Scientist: The target is a DUF3846 domain-containing protein from the Bacillus cereus group.

Target sequence: MKIRIARLDQNQQQLQVVEVENKLEVFQKIVDGYIERVGITPKIDLWCNDEGLFREDLKLNVLILHKGEPFAYIKGNVYFASYDDEGNTTSLSDEQIQELQKKMNKVAVMSNGETALAIHVD

Starting minibinder: SRMRREMLERARRILEKALRRLEAMEGMEELAEEVREVIRKLDEADEDDDAEIARLIMEKVKIVARL

A model of the two together, with the target as the first chain:
């Protein structure tokens, strides 16, 4: 069974909307490891490598800001998906994809020259 | 807010993983103590300290990068 997700690969600054099989091994291949959830808005989760910060081969990709302060640094490929009332991973709607695109329109540049797409939550 | 709480819990989990790695290494006690101090500060932080929390999270990233 395929679902519609948005993925953001490291080195890309643009969401790619794709349909994938709703299977754990598919998601683990996207992030190259075990997956970790980071909630960003109601019904939209970000998923990333759960050991990503310990991986020297992964690049900074996403910076999460809470009230303007950087609260999470995320390395490597990520994907965004929705979930139902039982917590099952589900497709993103067109409205949710548009919301993500609006949230991820700014590039942050770190003092060491690394770049990331900034996501402002709350 | 729940987003703040989730981010702090994530930061804490990462520091716990870093601490376990440091505790398995010889000669790393000073860095291990630095990690313990950051964890302690994260556990004590409240909403008025969001700028300090962001600095503590940056310290976490620096610590992990040294491993």
């Amino acid at each position: 069974m395929k679902i519609r997700i948005a993925r953001l690969d490291q080195n890309q600054q643009q969401l790619q909307v794709v349909e994938v099989e709703n299977k754990l091994e598919v998601f683990q291949k996207i992030v190259d490891g075990y997956i970790e959830r980071v909630g960003i808005t109601p019904k939209i989760d970000l998923w990333c490598n759960d050991e990503g910060l310990f991986r020297e081969d992964l690049k900074l990709n996403v910076l999460i800001l809470h009230k303007g302060e950087p609260f999470a640094y995320i390395k490597g490929n990520v994907y965004f998906a929705s979930y139902d009332d039982e917590g099952n991973t589900t497709s993103l709607s067109d409205e949710q994809i548009q919301e993500l695109q609006k949230k991820m329109n700014k590039v942050a540049v770190m003092s060491n020259g690394e770049t990331a797409l900034a996501i402002h939550v709350d | 807010s729940r987003m703040r709480r989730e981010m702090l819990e994530r930061a804490r989990r990462i520091l716990e993983k870093a601490l376990r790695r440091l505790e398995a290494m010889e000669g790393m006690e000073e860095l291990a103590e630095e990690v313990r101090e950051v964890i302690r500060k994260l556990d004590e932080a409240d909403e008025d300290d969001d700028a300090e929390i962001a600095r503590l999270i940056m310290e976490k990233v620096k610590i992990v990068a040294r491993l």

All structures and outcomes here are computed predictions, untested by experiment.

What does the binder mutation K60->R do?

Colleague: It is predicted to impair binding, so the starting design remains the parent, our running best. In helix 3, lysine only grazes target L53, and arginine grazes L53 and Y73. Such marginal contacts don't explain the setback.

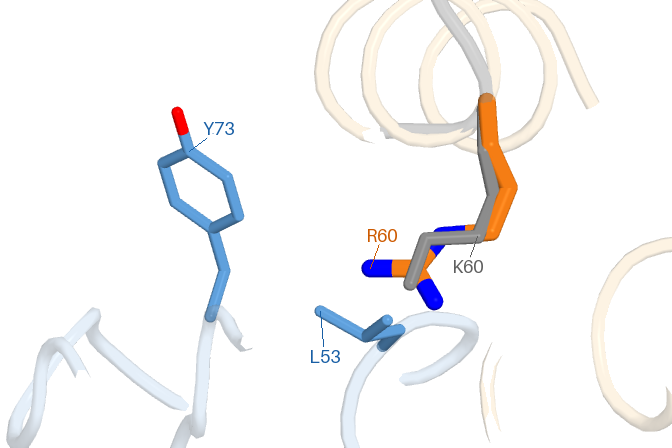
K60->R near target L53 and Y73, with the old side chain gray, the new one orange and target residues blue. These views use one predicted model apiece and draw its polar contacts as dashes; the description keeps to bonds found in a majority of the models.

Scientist: What about A51->S + I57->V in the same helix?

Colleague: The pair comes out behind in the prediction. Serine still brushes target E69, and valine still meets F71 and Y73. Binder D50 gains a salt bridge to target K67, but binder A54 loses its packing against target P70 and F71. Either mutation could be responsible.

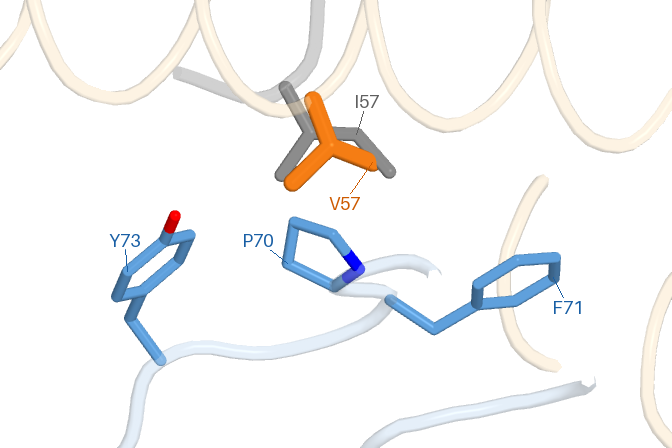
I57->V beside target P70, F71 and Y73.

Scientist: And R10->H + R21->L in helix 1?

Colleague: They are predicted to impair binding severely, and the binder cannot be placed reliably. In the parent, these arginines form salt bridges with target E36 and E51 respectively. Removing two positive charges facing acidic residues is a plausible cause.

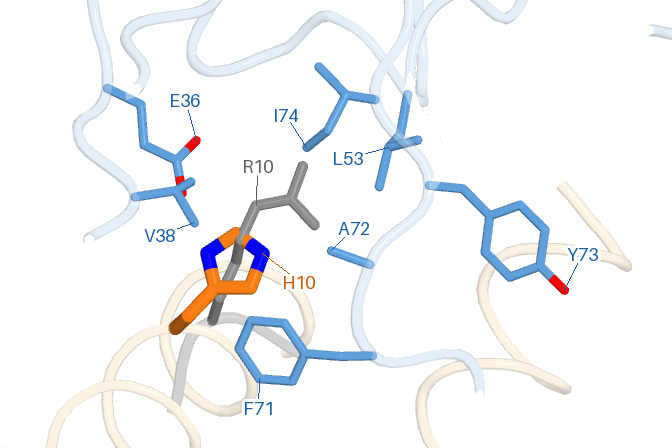
R10->H with nearby target residues including E36 and Y73.

Scientist: How does M7->A fare?

Colleague: It comes out ahead in the prediction and becomes the parent. Methionine reaches from helix 1 to target V38 and F71, whereas alanine keeps only F71. Binder M3 also replaces R4 against target H66. A smaller side chain may let the helix settle more comfortably.

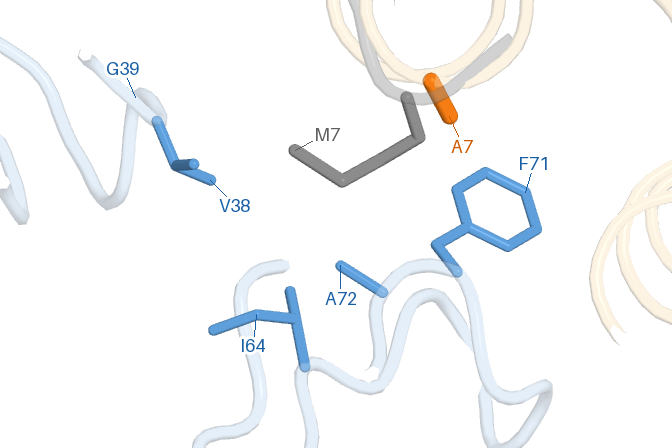
M7->A with nearby target residues including V38 and F71.

Scientist: What does I57->V do alone?

Colleague: Predicted binding is essentially unchanged, and isoleucine stays. Valine, one carbon shorter, still rests against target F71 and Y73. That casts suspicion on A51->S in the earlier pair, although the parent has since changed.

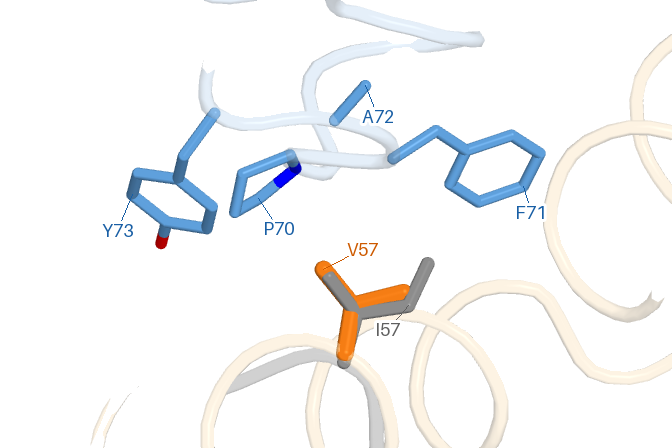
I57->V near target P70, F71, A72 and Y73.

Scientist: What happens with M25->Q + L42->V?

Colleague: Together they are predicted to improve binding, and both are kept. Neither position, in a loop and helix 2 respectively, has lasting contact with the target, though binder R4 regains target H66. The effect is presumably indirect, and neither mutation can be credited alone.

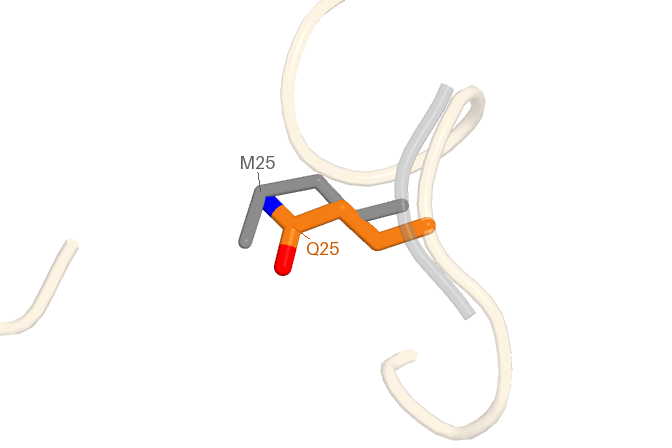
M25->Q, with no target residue close enough to draw.

Scientist: And L22->A?

Colleague: The prediction puts it ahead, making it the new parent. This helix 1 position makes no steady contact before or after, and binder L67 loses its packing against target F54. The contacts don't account for the gain.

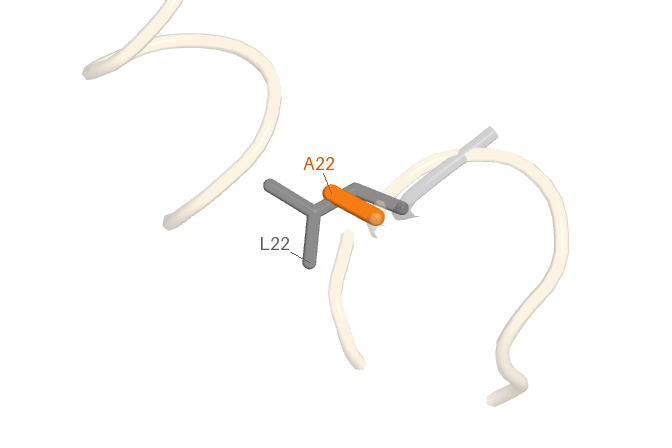
L22->A, with no target residue nearby.

Scientist: What does E6->W change?

Colleague: It comes out level in the prediction, so glutamate stays. A salt bridge from helix 1 to target R37 gives way to tryptophan packing against V38 and A72, while binder M3 loses target I40. The gains and losses may cancel.

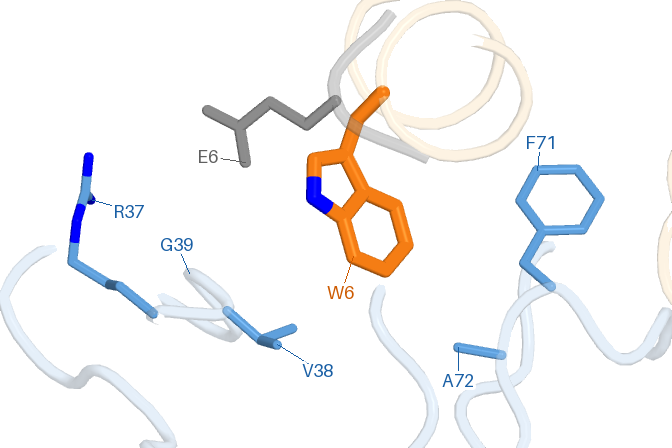
E6->W with nearby target residues including R37, V38 and A72.

Scientist: How about L67->F at the binder's C terminus?

Colleague: This is predicted to impair binding. Phenylalanine lies against target F54, which leucine only brushes, but binder I14 loses target L53. Extra bulk at the tail may disturb more useful packing nearby.

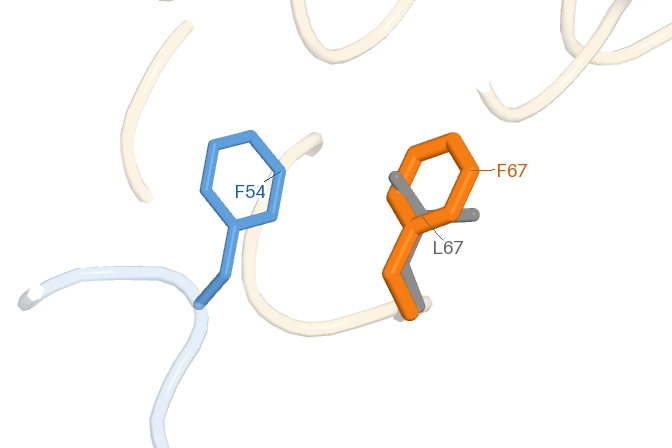
L67->F beside target F54.

Scientist: What comes of K60->A?

Colleague: It is predicted to improve binding and is carried forward. The glancing contact with target L53 disappears. Binder R10 recovers a hydrogen bond to the target's Y73 backbone, and binder K17 a salt bridge to target E51. Since arginine fares worse here, a long, positive side chain may get in the way.

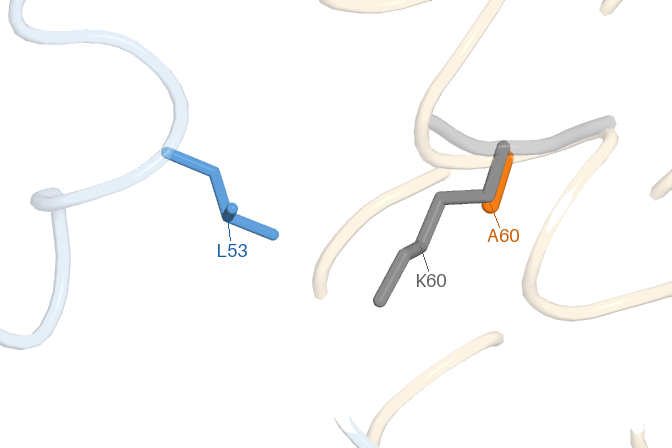
K60->A near target L53.

Scientist: And M3->T, early in helix 1?

Colleague: Predicted binding holds steady, and the parent stands. Threonine keeps target H66 and exchanges V121 for F71, apparently an even trade.

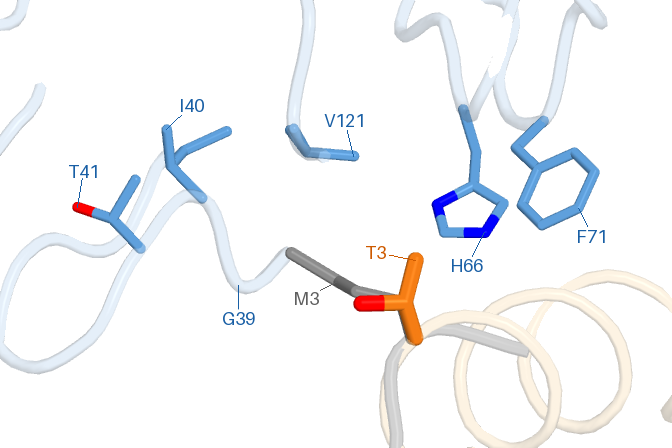
M3->T with nearby target residues including H66, F71 and V121.

Scientist: What about D48->G?

Colleague: The prediction is about the same, so it isn't adopted. Neither residue in this binder loop engages the target consistently, which fits that result.

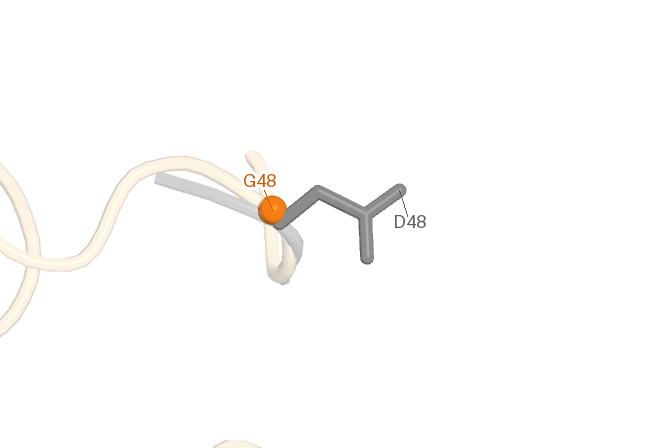
D48->G, with no target residue in drawing range.

Scientist: How does the trial of binder D50->Y + I57->V go?

Colleague: It roughly ties with the parent in the prediction, and neither mutation is kept. Aspartate lies against target E69 and F71, whereas tyrosine covers H66, K67 and F71. Valine retains target F71 and Y73. Binder R4 is no longer close to the like-charged target K67, yet no net benefit emerges.

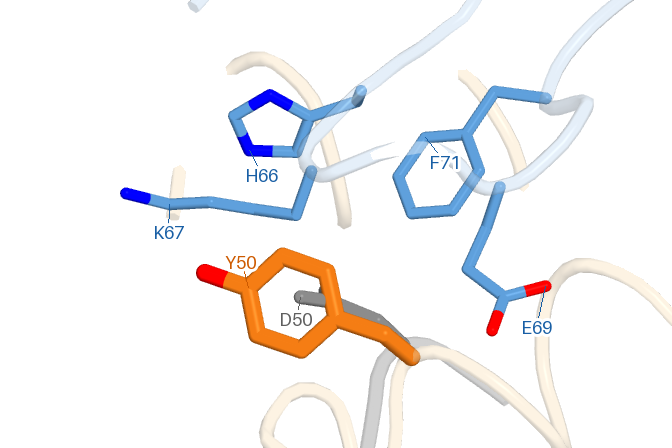
Binder D50->Y near target H66, K67, E69 and F71.

Scientist: What is the effect of I14->A?

Colleague: It comes out behind in the prediction. Isoleucine in helix 1 nestles against target L53 and F54, which alanine hardly reaches, and binder R10 loses its hydrogen bond to the target backbone. This hydrophobic patch seems to need the larger side chain.

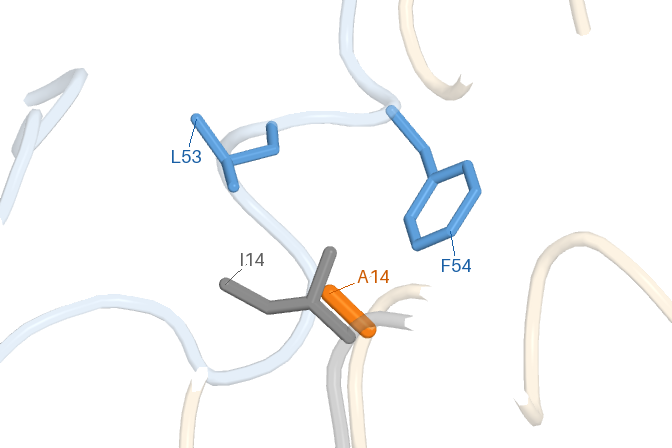
I14->A facing target L53 and F54.

Scientist: And R10->A?

Colleague: Alanine here is predicted to impair binding. It loses both the salt bridge to target E36 and the hydrogen bond to the Y73 backbone. Arginine's reach and charged, hydrogen-donating tip probably let it serve both partners.

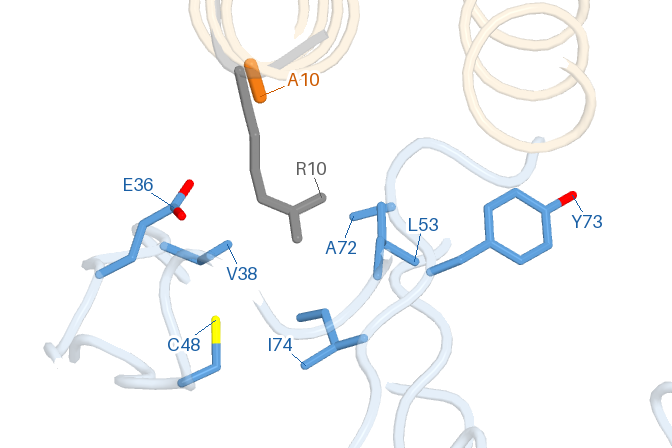
R10->A with nearby target residues including E36 and Y73.

Scientist: How does K17->M compare?

Colleague: Predicted binding hardly moves, and lysine stays. From helix 1, lysine forms salt bridges with target D50 and E51, hydrogen-bonds to that aspartate's backbone and leans on F54. Methionine keeps only F54. Perhaps those polar contacts only just repay the cost of stripping water from the charges.

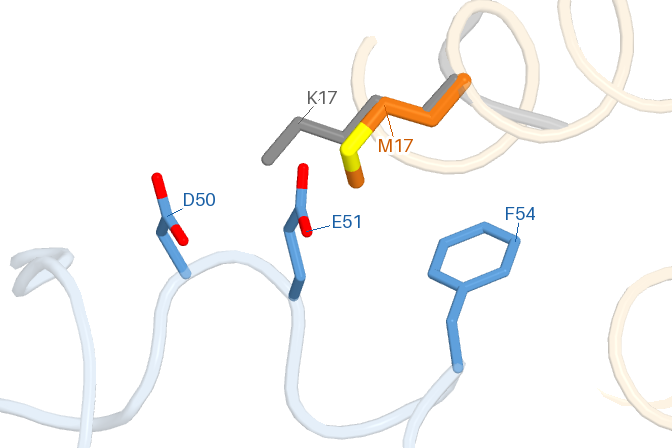
K17->M near target D50, E51 and F54.

Scientist: What about A7->T + I57->K?

Colleague: That pair falls far behind in the prediction, with no dependable bound arrangement. Both parent residues touch target F71, and binder I57 also meets target Y73. Lysine may bury a charge against these rings, and branched threonine may crowd them, but the trial cannot separate the two.

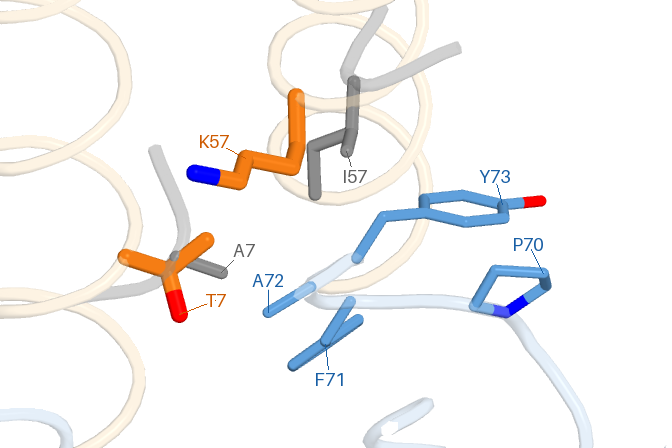
A7->T + I57->K near target P70, F71, A72 and Y73.

Scientist: And M3->W + E6->I?

Colleague: The combination is predicted to impair binding. Tryptophan keeps target H66 and V121 and adds G39. Isoleucine gives up the salt bridge to target R37 and only skims G39.

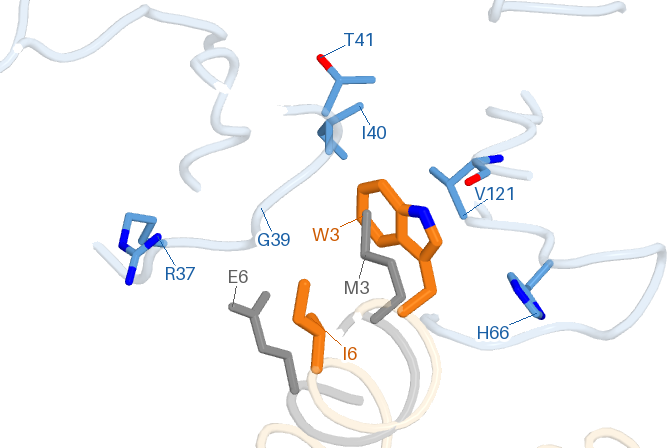
M3->W + E6->I with nearby target residues including R37, G39, H66 and V121.

Scientist: What does M3->W do by itself?

Colleague: It leaves predicted binding about the same, so methionine stays, although tryptophan adds target G39 and F71 to H66 and V121. This points to E6->I as the pair's liability. Unlike E6->W, it removes the salt bridge with little packing to compensate.

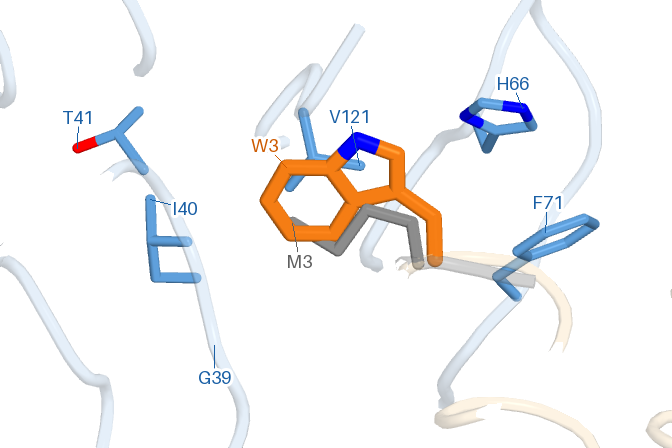
M3->W with nearby target residues including G39, H66, F71 and V121.

Scientist: Which design is best overall?

Colleague: The one carrying M7->A + L22->A + M25->Q + L42->V + K60->A, which comes out far ahead of the start in the prediction and has a confidently modelled interface.

Final sequence: SRMRREALERARRILEKALRRAEAQEGMEELAEEVREVIRKVDEADEDDDAEIARLIMEAVKIVARL

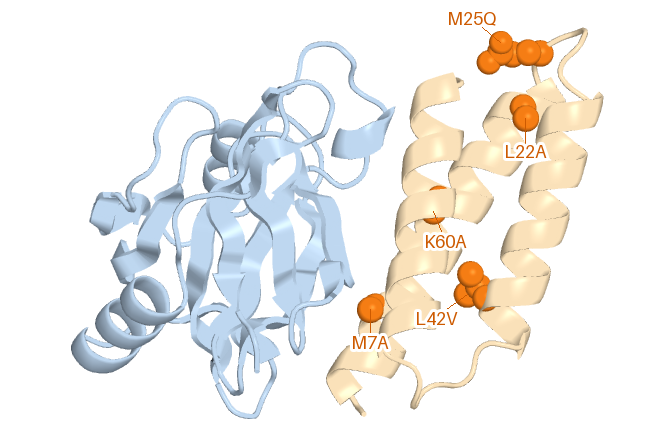
The final complex, with the target pale blue, the binder pale orange and side chains that differ from the start as orange spheres.

Scientist: So what does this target want from a binder?

Colleague: The predictions favor nonpolar cover for two patches. Target L53 and F54 take binder I14 and V64, and alanine appears too small at 14. Target F71 and Y73 take binder A7, I53, I57, M58 and V61, with alanine preferred to methionine at 7 and valine tolerated at 57.

Among the polar contacts, they favor arginine at binder position 10, reaching target E36 and the Y73 backbone. Binder R13 and R21 also form salt bridges, though neither is tested alone. Position 6 accepts glutamate for charge pairing or tryptophan for packing, and positions 3 and 17 allow some variety. Alanine is favored at 22 and 60, as is the Q25 and V42 pair, all without steady target contact.

The predictions discourage arginine at binder position 60, phenylalanine at 67, replacing R10 and R21 together, and probably isoleucine at 6 or a charge at 57 against the target's aromatic rings.